# Recognition of a HIT domain-containing protein by a minibinder

The site on this HIT domain-containing protein, from the Microgenomates group, posed a problem of mixed chemistry. Hydrophobic side chains lay among amides, charges and exposed backbone, so a partner had to cover nonpolar surface while replacing the hydrogen bonds that polar groups made to water.

Target sequence: MDDCVFCRVVKGEEKAEIIRKTENFIVFKDINPQAAIHFLIVPTSHIKDITEIKDELWKEIKDVSVLLAREKSLKGFKLIHNAGDAAAIPHMQVHFLGDVTPERAT

Starting binder, 75 residues: DILDKAEEEVKRLLGLSLSDFEEIKEEKKENGNTTFQLRRRSEKDGREYNDYIIIAFDKDGKLLEFIAFNTIVDN

In silico complex, binder last:
């Protein structure tokens, strides 16, 4: 918990370039983009994955995703969340991939 | 060997080697999955960064997740 890099970013102990921040999540860039736009949406709470998320926060993540698509004039986007054994870190993140075609998956 | 898989993916996706990273944290899970958290210092346009790479593999070495982001080093 105390050595979680996402928690350090959330607390401001490490400074990521923040695209958007609310009380409940932050959005910043993935520096190895798998699409023309690749953001990481990360809850401020140290919850492991979607199985621990409150419905209100999940709705907020959906709402920010739609907003980001509108602001960037995206014709299509994907949201990818790896839960449970598929997750690389026990602090939830959602990959936002913008300007994707239907053929690519990540 | 799972370390070889991490080397392959870091090279394939970033053009780097594991030896380019000052910190490597490896965790093996009871289900056989392995995660890596990697950190290196980098510089772009006169600004210094910490680059973080976070990777998950299944027990067979299949890539499950690859996360990359950076933070700004303040002086």

All structures and binding effects were computed rather than measured, resting on a structure prediction model's assessment of the interface. The binder's fourth strand made most of the contacts, flanked by neighbouring strands and the first helix. Each candidate carried edits to the working design, the best binder up to that point.

## The first helix and the fourth strand

L13R+L14M, in the first helix, made the modelled interaction stronger. Leu13 had only grazed the target, whereas Arg13 hydrogen-bonded to target Asn32. Met14 kept leucine's contact with that residue and also reached target Ile31. Either gain could have contributed, and both edits entered the working design.

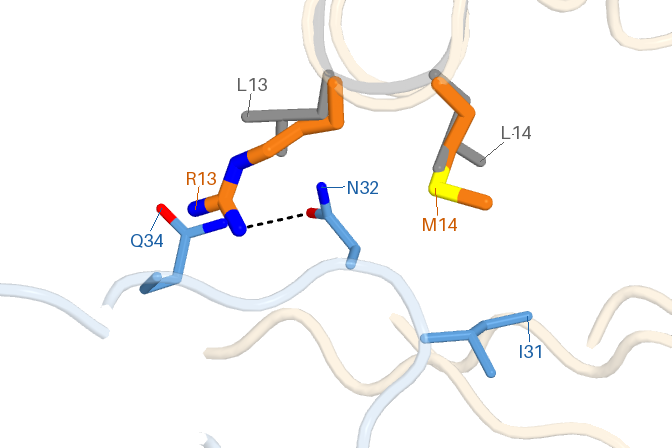
L13R+L14M near target Ile31, Asn32 and Gln34, with old side chains gray, new ones orange and target residues blue. Each close-up shows one of several predicted models, with close polar atoms joined by dashes; the description keeps to bonds found in a majority of the models.

M14Y+I67N came out far behind in the prediction. On the fourth strand, Ile67 had rested against target Phe6, Leu40 and Gln93, while Asn67 instead hydrogen-bonded to target His95. Binder Tyr14 bonded to the backbone of target Ile31, but Arg13 lost its hydrogen bonds. The new polar contacts apparently did not repay these losses.

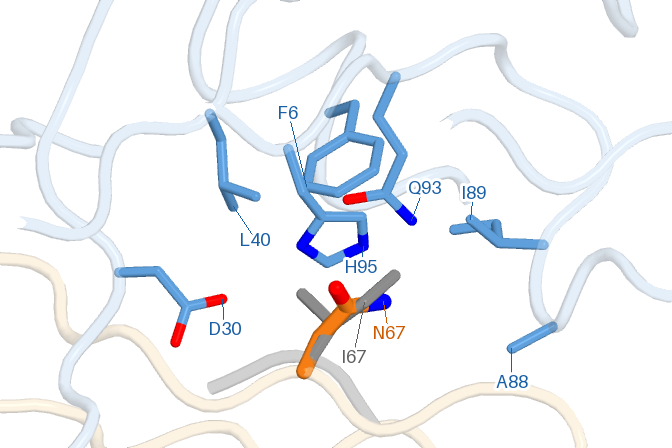
I67N among target Phe6, Leu40, Gln93 and His95.

R13K+F69S was predicted to diminish binding sharply. The fourth strand's Phe69 had nestled among target Val5, Phe6, Phe28 and Leu40, a hydrophobic cluster that small, polar serine scarcely reached. Binder Lys13 kept arginine's charge without its hydrogen bonds, so both edits plausibly carried a cost.

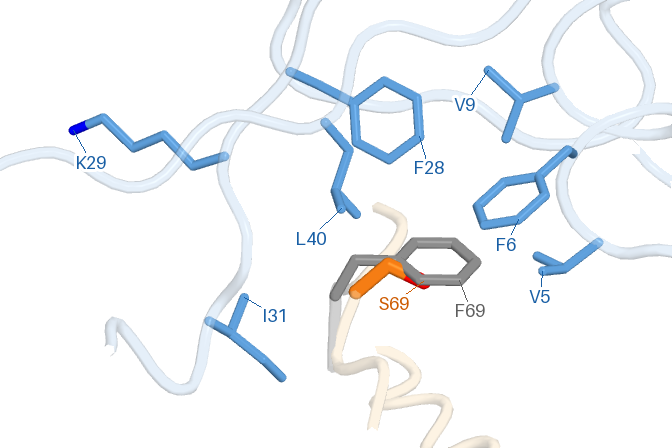
F69S facing target Val5, Phe6, Phe28 and Leu40.

M14R+L64I underperformed greatly in silico. Arg14 still met target Ile31 and Asn32, and Ile64, on the fourth strand, still met target Ala86. Binder Arg13 lost its hydrogen bonds, but the contacts did not fully explain so large a decline.

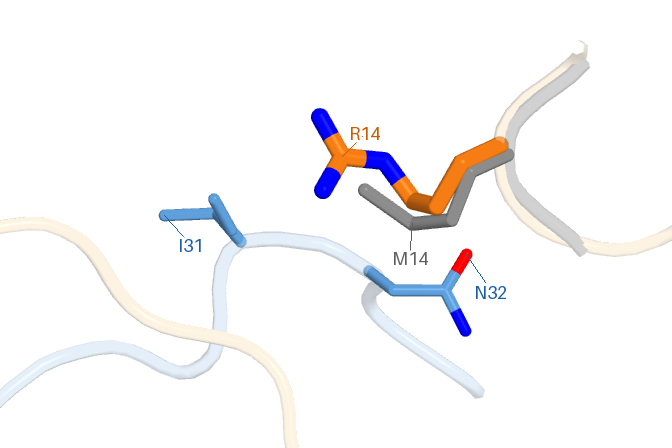
M14R beside target Ile31 and Asn32.

M14L+T71Q left the modelled interaction much weaker. The candidate restored the helix's original leucine and lengthened a fourth-strand side chain that had hydrogen-bonded to target Glu14. The binder could not be placed reliably, leaving the cause uncertain.

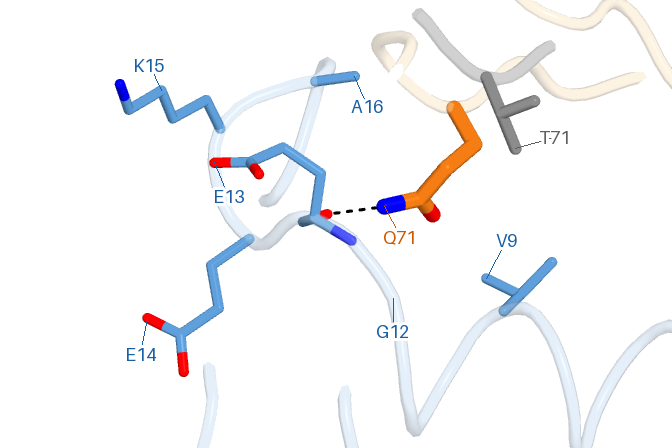
T71Q with target Glu14, Lys15 and Ala16.

## Along the third and fourth strands

Y52E+I72E was expected to reduce affinity substantially. On the third strand, Tyr52 had touched target Val5 and hydrogen-bonded to target Glu14. Glu52 kept the former contact but brought two negative charges together, probably causing repulsion. The fourth strand's Glu72 retained the backbone pairing with target Lys15.

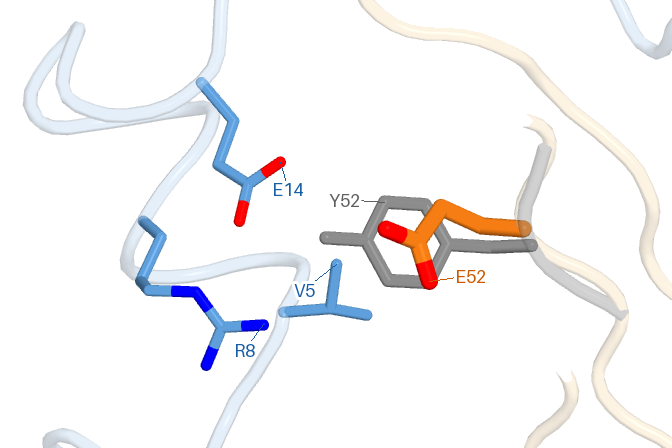
Y52E near target Val5, Arg8 and Glu14.

F66N+I72W left predicted binding essentially unchanged and was not adopted. On the fourth strand, Asn66 gave up phenylalanine's contact with target Asn32, while Trp72 added packing against target Lys15 and Ala16. Binder Arg13 exchanged its hydrogen bonds to target Asn32 for a salt bridge to Asp30 and a bond to the Ile31 backbone. Gains and losses may have cancelled.

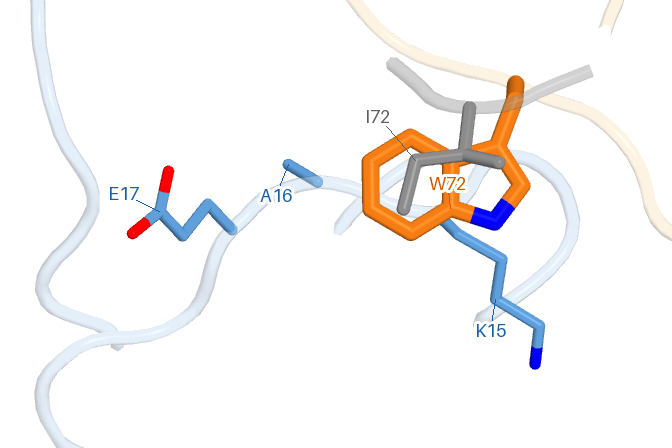
I72W alongside target Lys15, Ala16 and Glu17.

With M14Q+L64K, the modelled interaction became weaker. Gln14 hydrogen-bonded to target Asn32, but methionine's packing and the bonds from binder Arg13 disappeared. Lys64 only brushed target Ala86. Both positions had thus surrendered nonpolar contact, a possible cause.

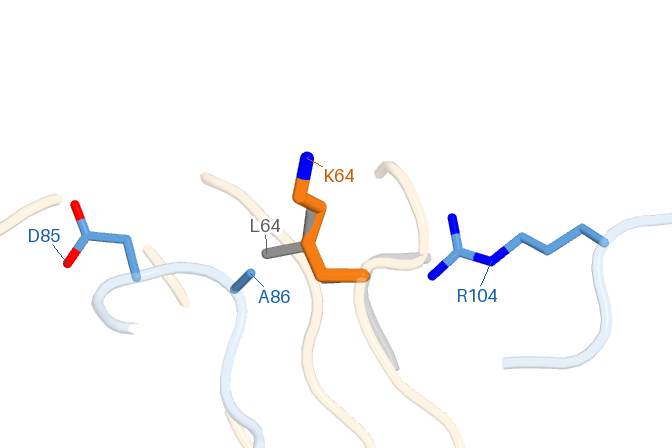
L64K near target Asp85, Ala86 and Arg104.

D51I+A68Y fell far behind in the prediction. The fourth strand's Ala68 had hydrogen-bonded through its backbone to target Asp30 and Ile31. Tyr68 lost those bonds, suggesting that its ring prevented a close approach. On the third strand, Ile51 did not maintain aspartate's contact with target Ile31.

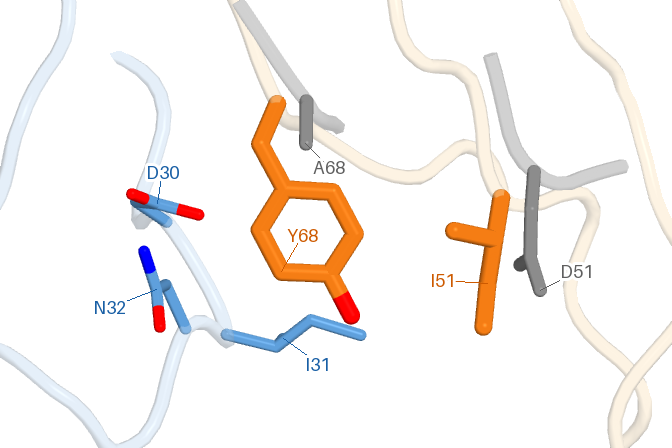
D51I+A68Y with target Asp30, Ile31 and Asn32.

For E65L+I72W, a large loss of affinity was predicted. The fourth strand's Glu65 had hydrogen-bonded to target Asn82, Gln93, His95 and the Ala88 backbone, which leucine's hydrocarbon side chain could not do. Trp72 again added packing and had already appeared in a neutral candidate, making the lost polar network the likelier cause.

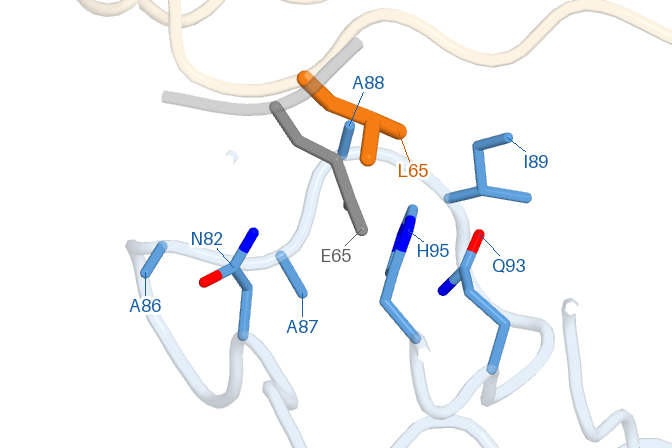
E65L among target Asn82, Ala88, Gln93 and His95.

## The target loops around Ile31 and Ala88

N33S+N70I underperformed in silico. On the second strand, the shorter Ser33 lost asparagine's hydrogen bond to the backbone of target Asp85. On the fourth, Ile70 preserved contact with target Ile31, although its neighbours shed some packing. Either change could have mattered.

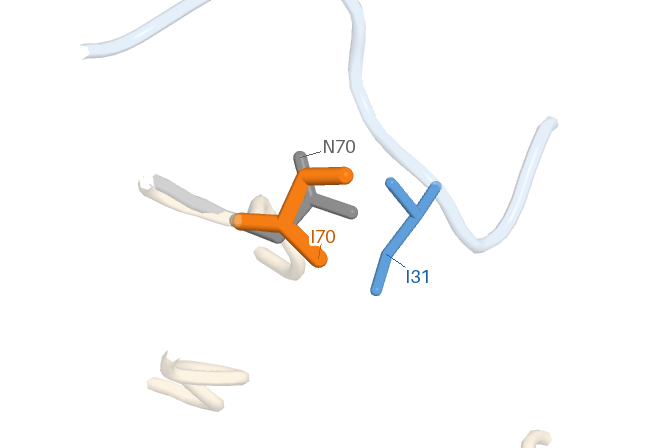
N70I beside target Ile31.

L64E+D74E came out about level in the prediction, and the working design stood. Glu64 traded packing against target Ala86 for a bond from its backbone to target Asn82. In the binder's tail, Glu74 still touched target Lys15 but formed no salt bridge, suggesting that the bridge was dispensable or compensated.

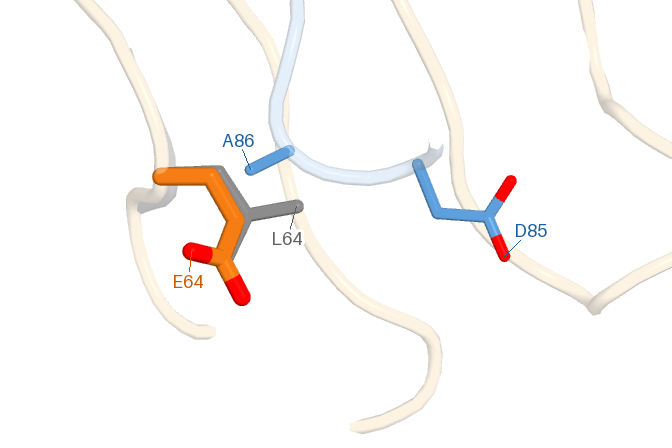
L64E near target Asp85 and Ala86.

E9A+I54A was expected to enhance affinity. Position 9, in the first helix, made no lasting target contact before or after. On the third strand, Ala54 still met target Ala88 and Ile89, while binder Ile67 switched from target Leu40 to Ile89. Binder Lys29 and Asn33 gained packing against target Asp85, though binder Asn31 lost its hydrogen bond there. The smaller residue at 54 may have let the sheet settle against this loop, but neither edit was tested alone. Both passed into the working design.

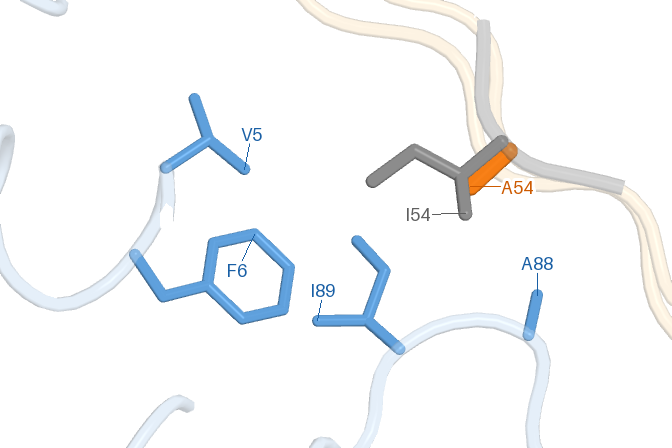
I54A with target Val5, Phe6, Ala88 and Ile89.

E23D+N70R made no appreciable difference to predicted binding and was not retained. Position 23, on the first strand, stayed out of steady contact. Arg70 lay against target Ile31 as asparagine had, and its charge found no target partner.

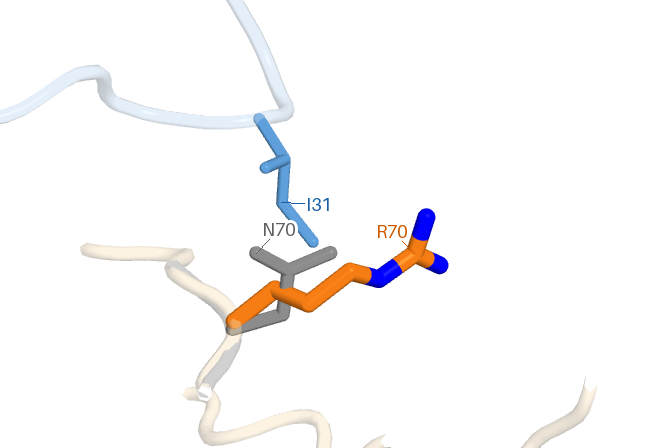
N70R beside target Ile31.

## The polar sites around target Gln93 and Glu14

E65N+T71N weakened the modelled interaction greatly. Shorter and uncharged, Asn65 kept hydrogen bonds to target Asn82 and His95 but lost those to Gln93 and the Ala88 backbone. Asn71 preserved threonine's contacts and added a bond to the backbone of target Ala16, so suspicion fell mainly on position 65.

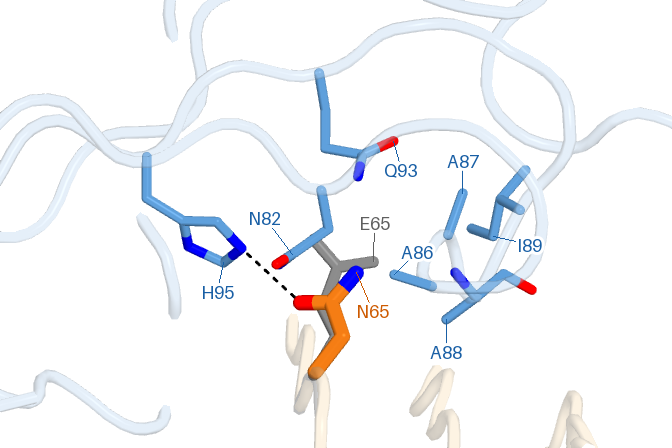
E65N among target Asn82, Ala88, Gln93 and His95.

Y52I+N70I trailed the working design by a wide margin in silico. Isoleucine at 52 lacked the hydroxyl that tyrosine had offered target Glu14, but no dependable binding geometry emerged, so neither edit's role could be established.

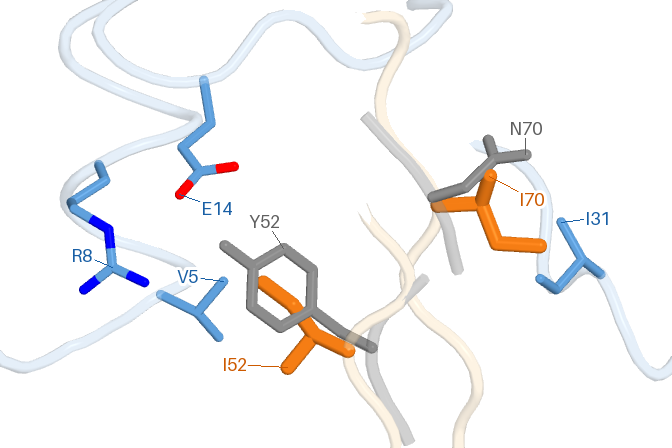
Y52I+N70I laid onto the earlier design's pose, with target Val5, Arg8, Glu14 and Ile31.

N33Y+T71E was predicted to diminish binding. Tyr33 leaned on target Asp85 and Ala86 without asparagine's hydrogen bond. Glu71 lost threonine's bond to target Glu14, and binder Tyr52 also disengaged from that residue, consistent with repulsion between the glutamates.

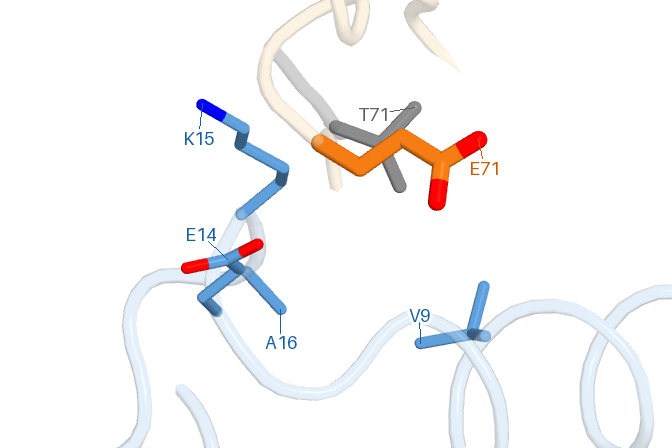
T71E near target Val9, Glu14, Lys15 and Ala16.

M14R+E65N came out far behind in the prediction. Asn65 again missed target Gln93 and the Ala88 backbone. Arg14 kept methionine's contacts, but binder Arg13 again lost its bonds to target Asn32. Both disruptions probably contributed.

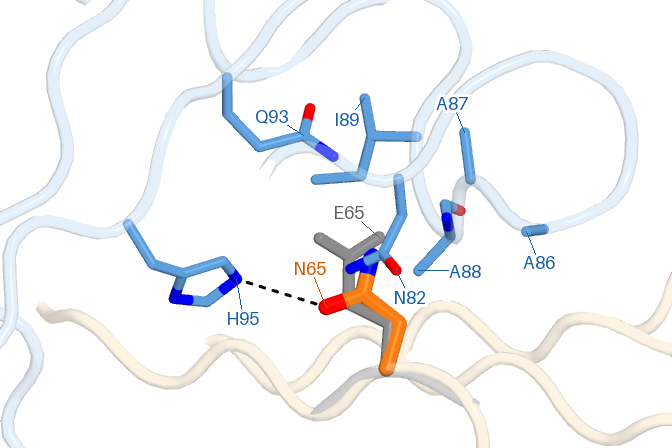
E65N facing target Asn82, Ala88, Gln93 and His95.

## The interface as a whole

The best design carried L13R+L14M+E9A+I54A. It outperformed the starting binder in silico, with a confidently predicted interface.

Final sequence: DILDKAEEAVKRRMGLSLSDFEEIKEEKKENGNTTFQLRRRSEKDGREYNDYIAIAFDKDGKLLEFIAFNTIVDN

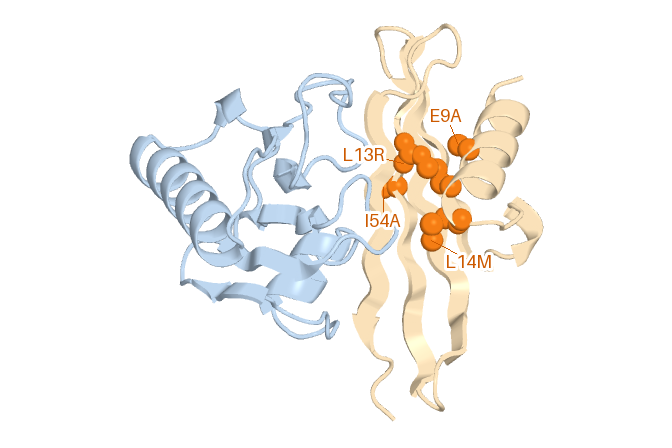
The whole final complex, with the target pale blue, the binder pale orange and side chains differing from the start as orange spheres.

Because edits came in pairs, preferences at single positions remained inferences. The predictions favored a fourth strand with Glu65 bonding to target Asn82, Gln93 and His95, hydrophobic Ile67 and aromatic Phe69 covering nonpolar surface, and a small Ala68 permitting backbone pairing. Around it, they favored the neutral hydroxyls of Tyr52 and Thr71 beside target Glu14, Arg13 and Met14 against target Ile31 and Asn32, and the Asn33 amide and compact Ala54 along the target's Asp85–Ile89 loop.

Binder positions 64, 66, 70, 72 and 74 accepted some substitutions. The changes to avoid, by these predictions, were acids facing target Glu14, a shorter or nonpolar residue at 65, small polar residues at 67 or 69, bulk at 68, and replacement of the methionine at 14.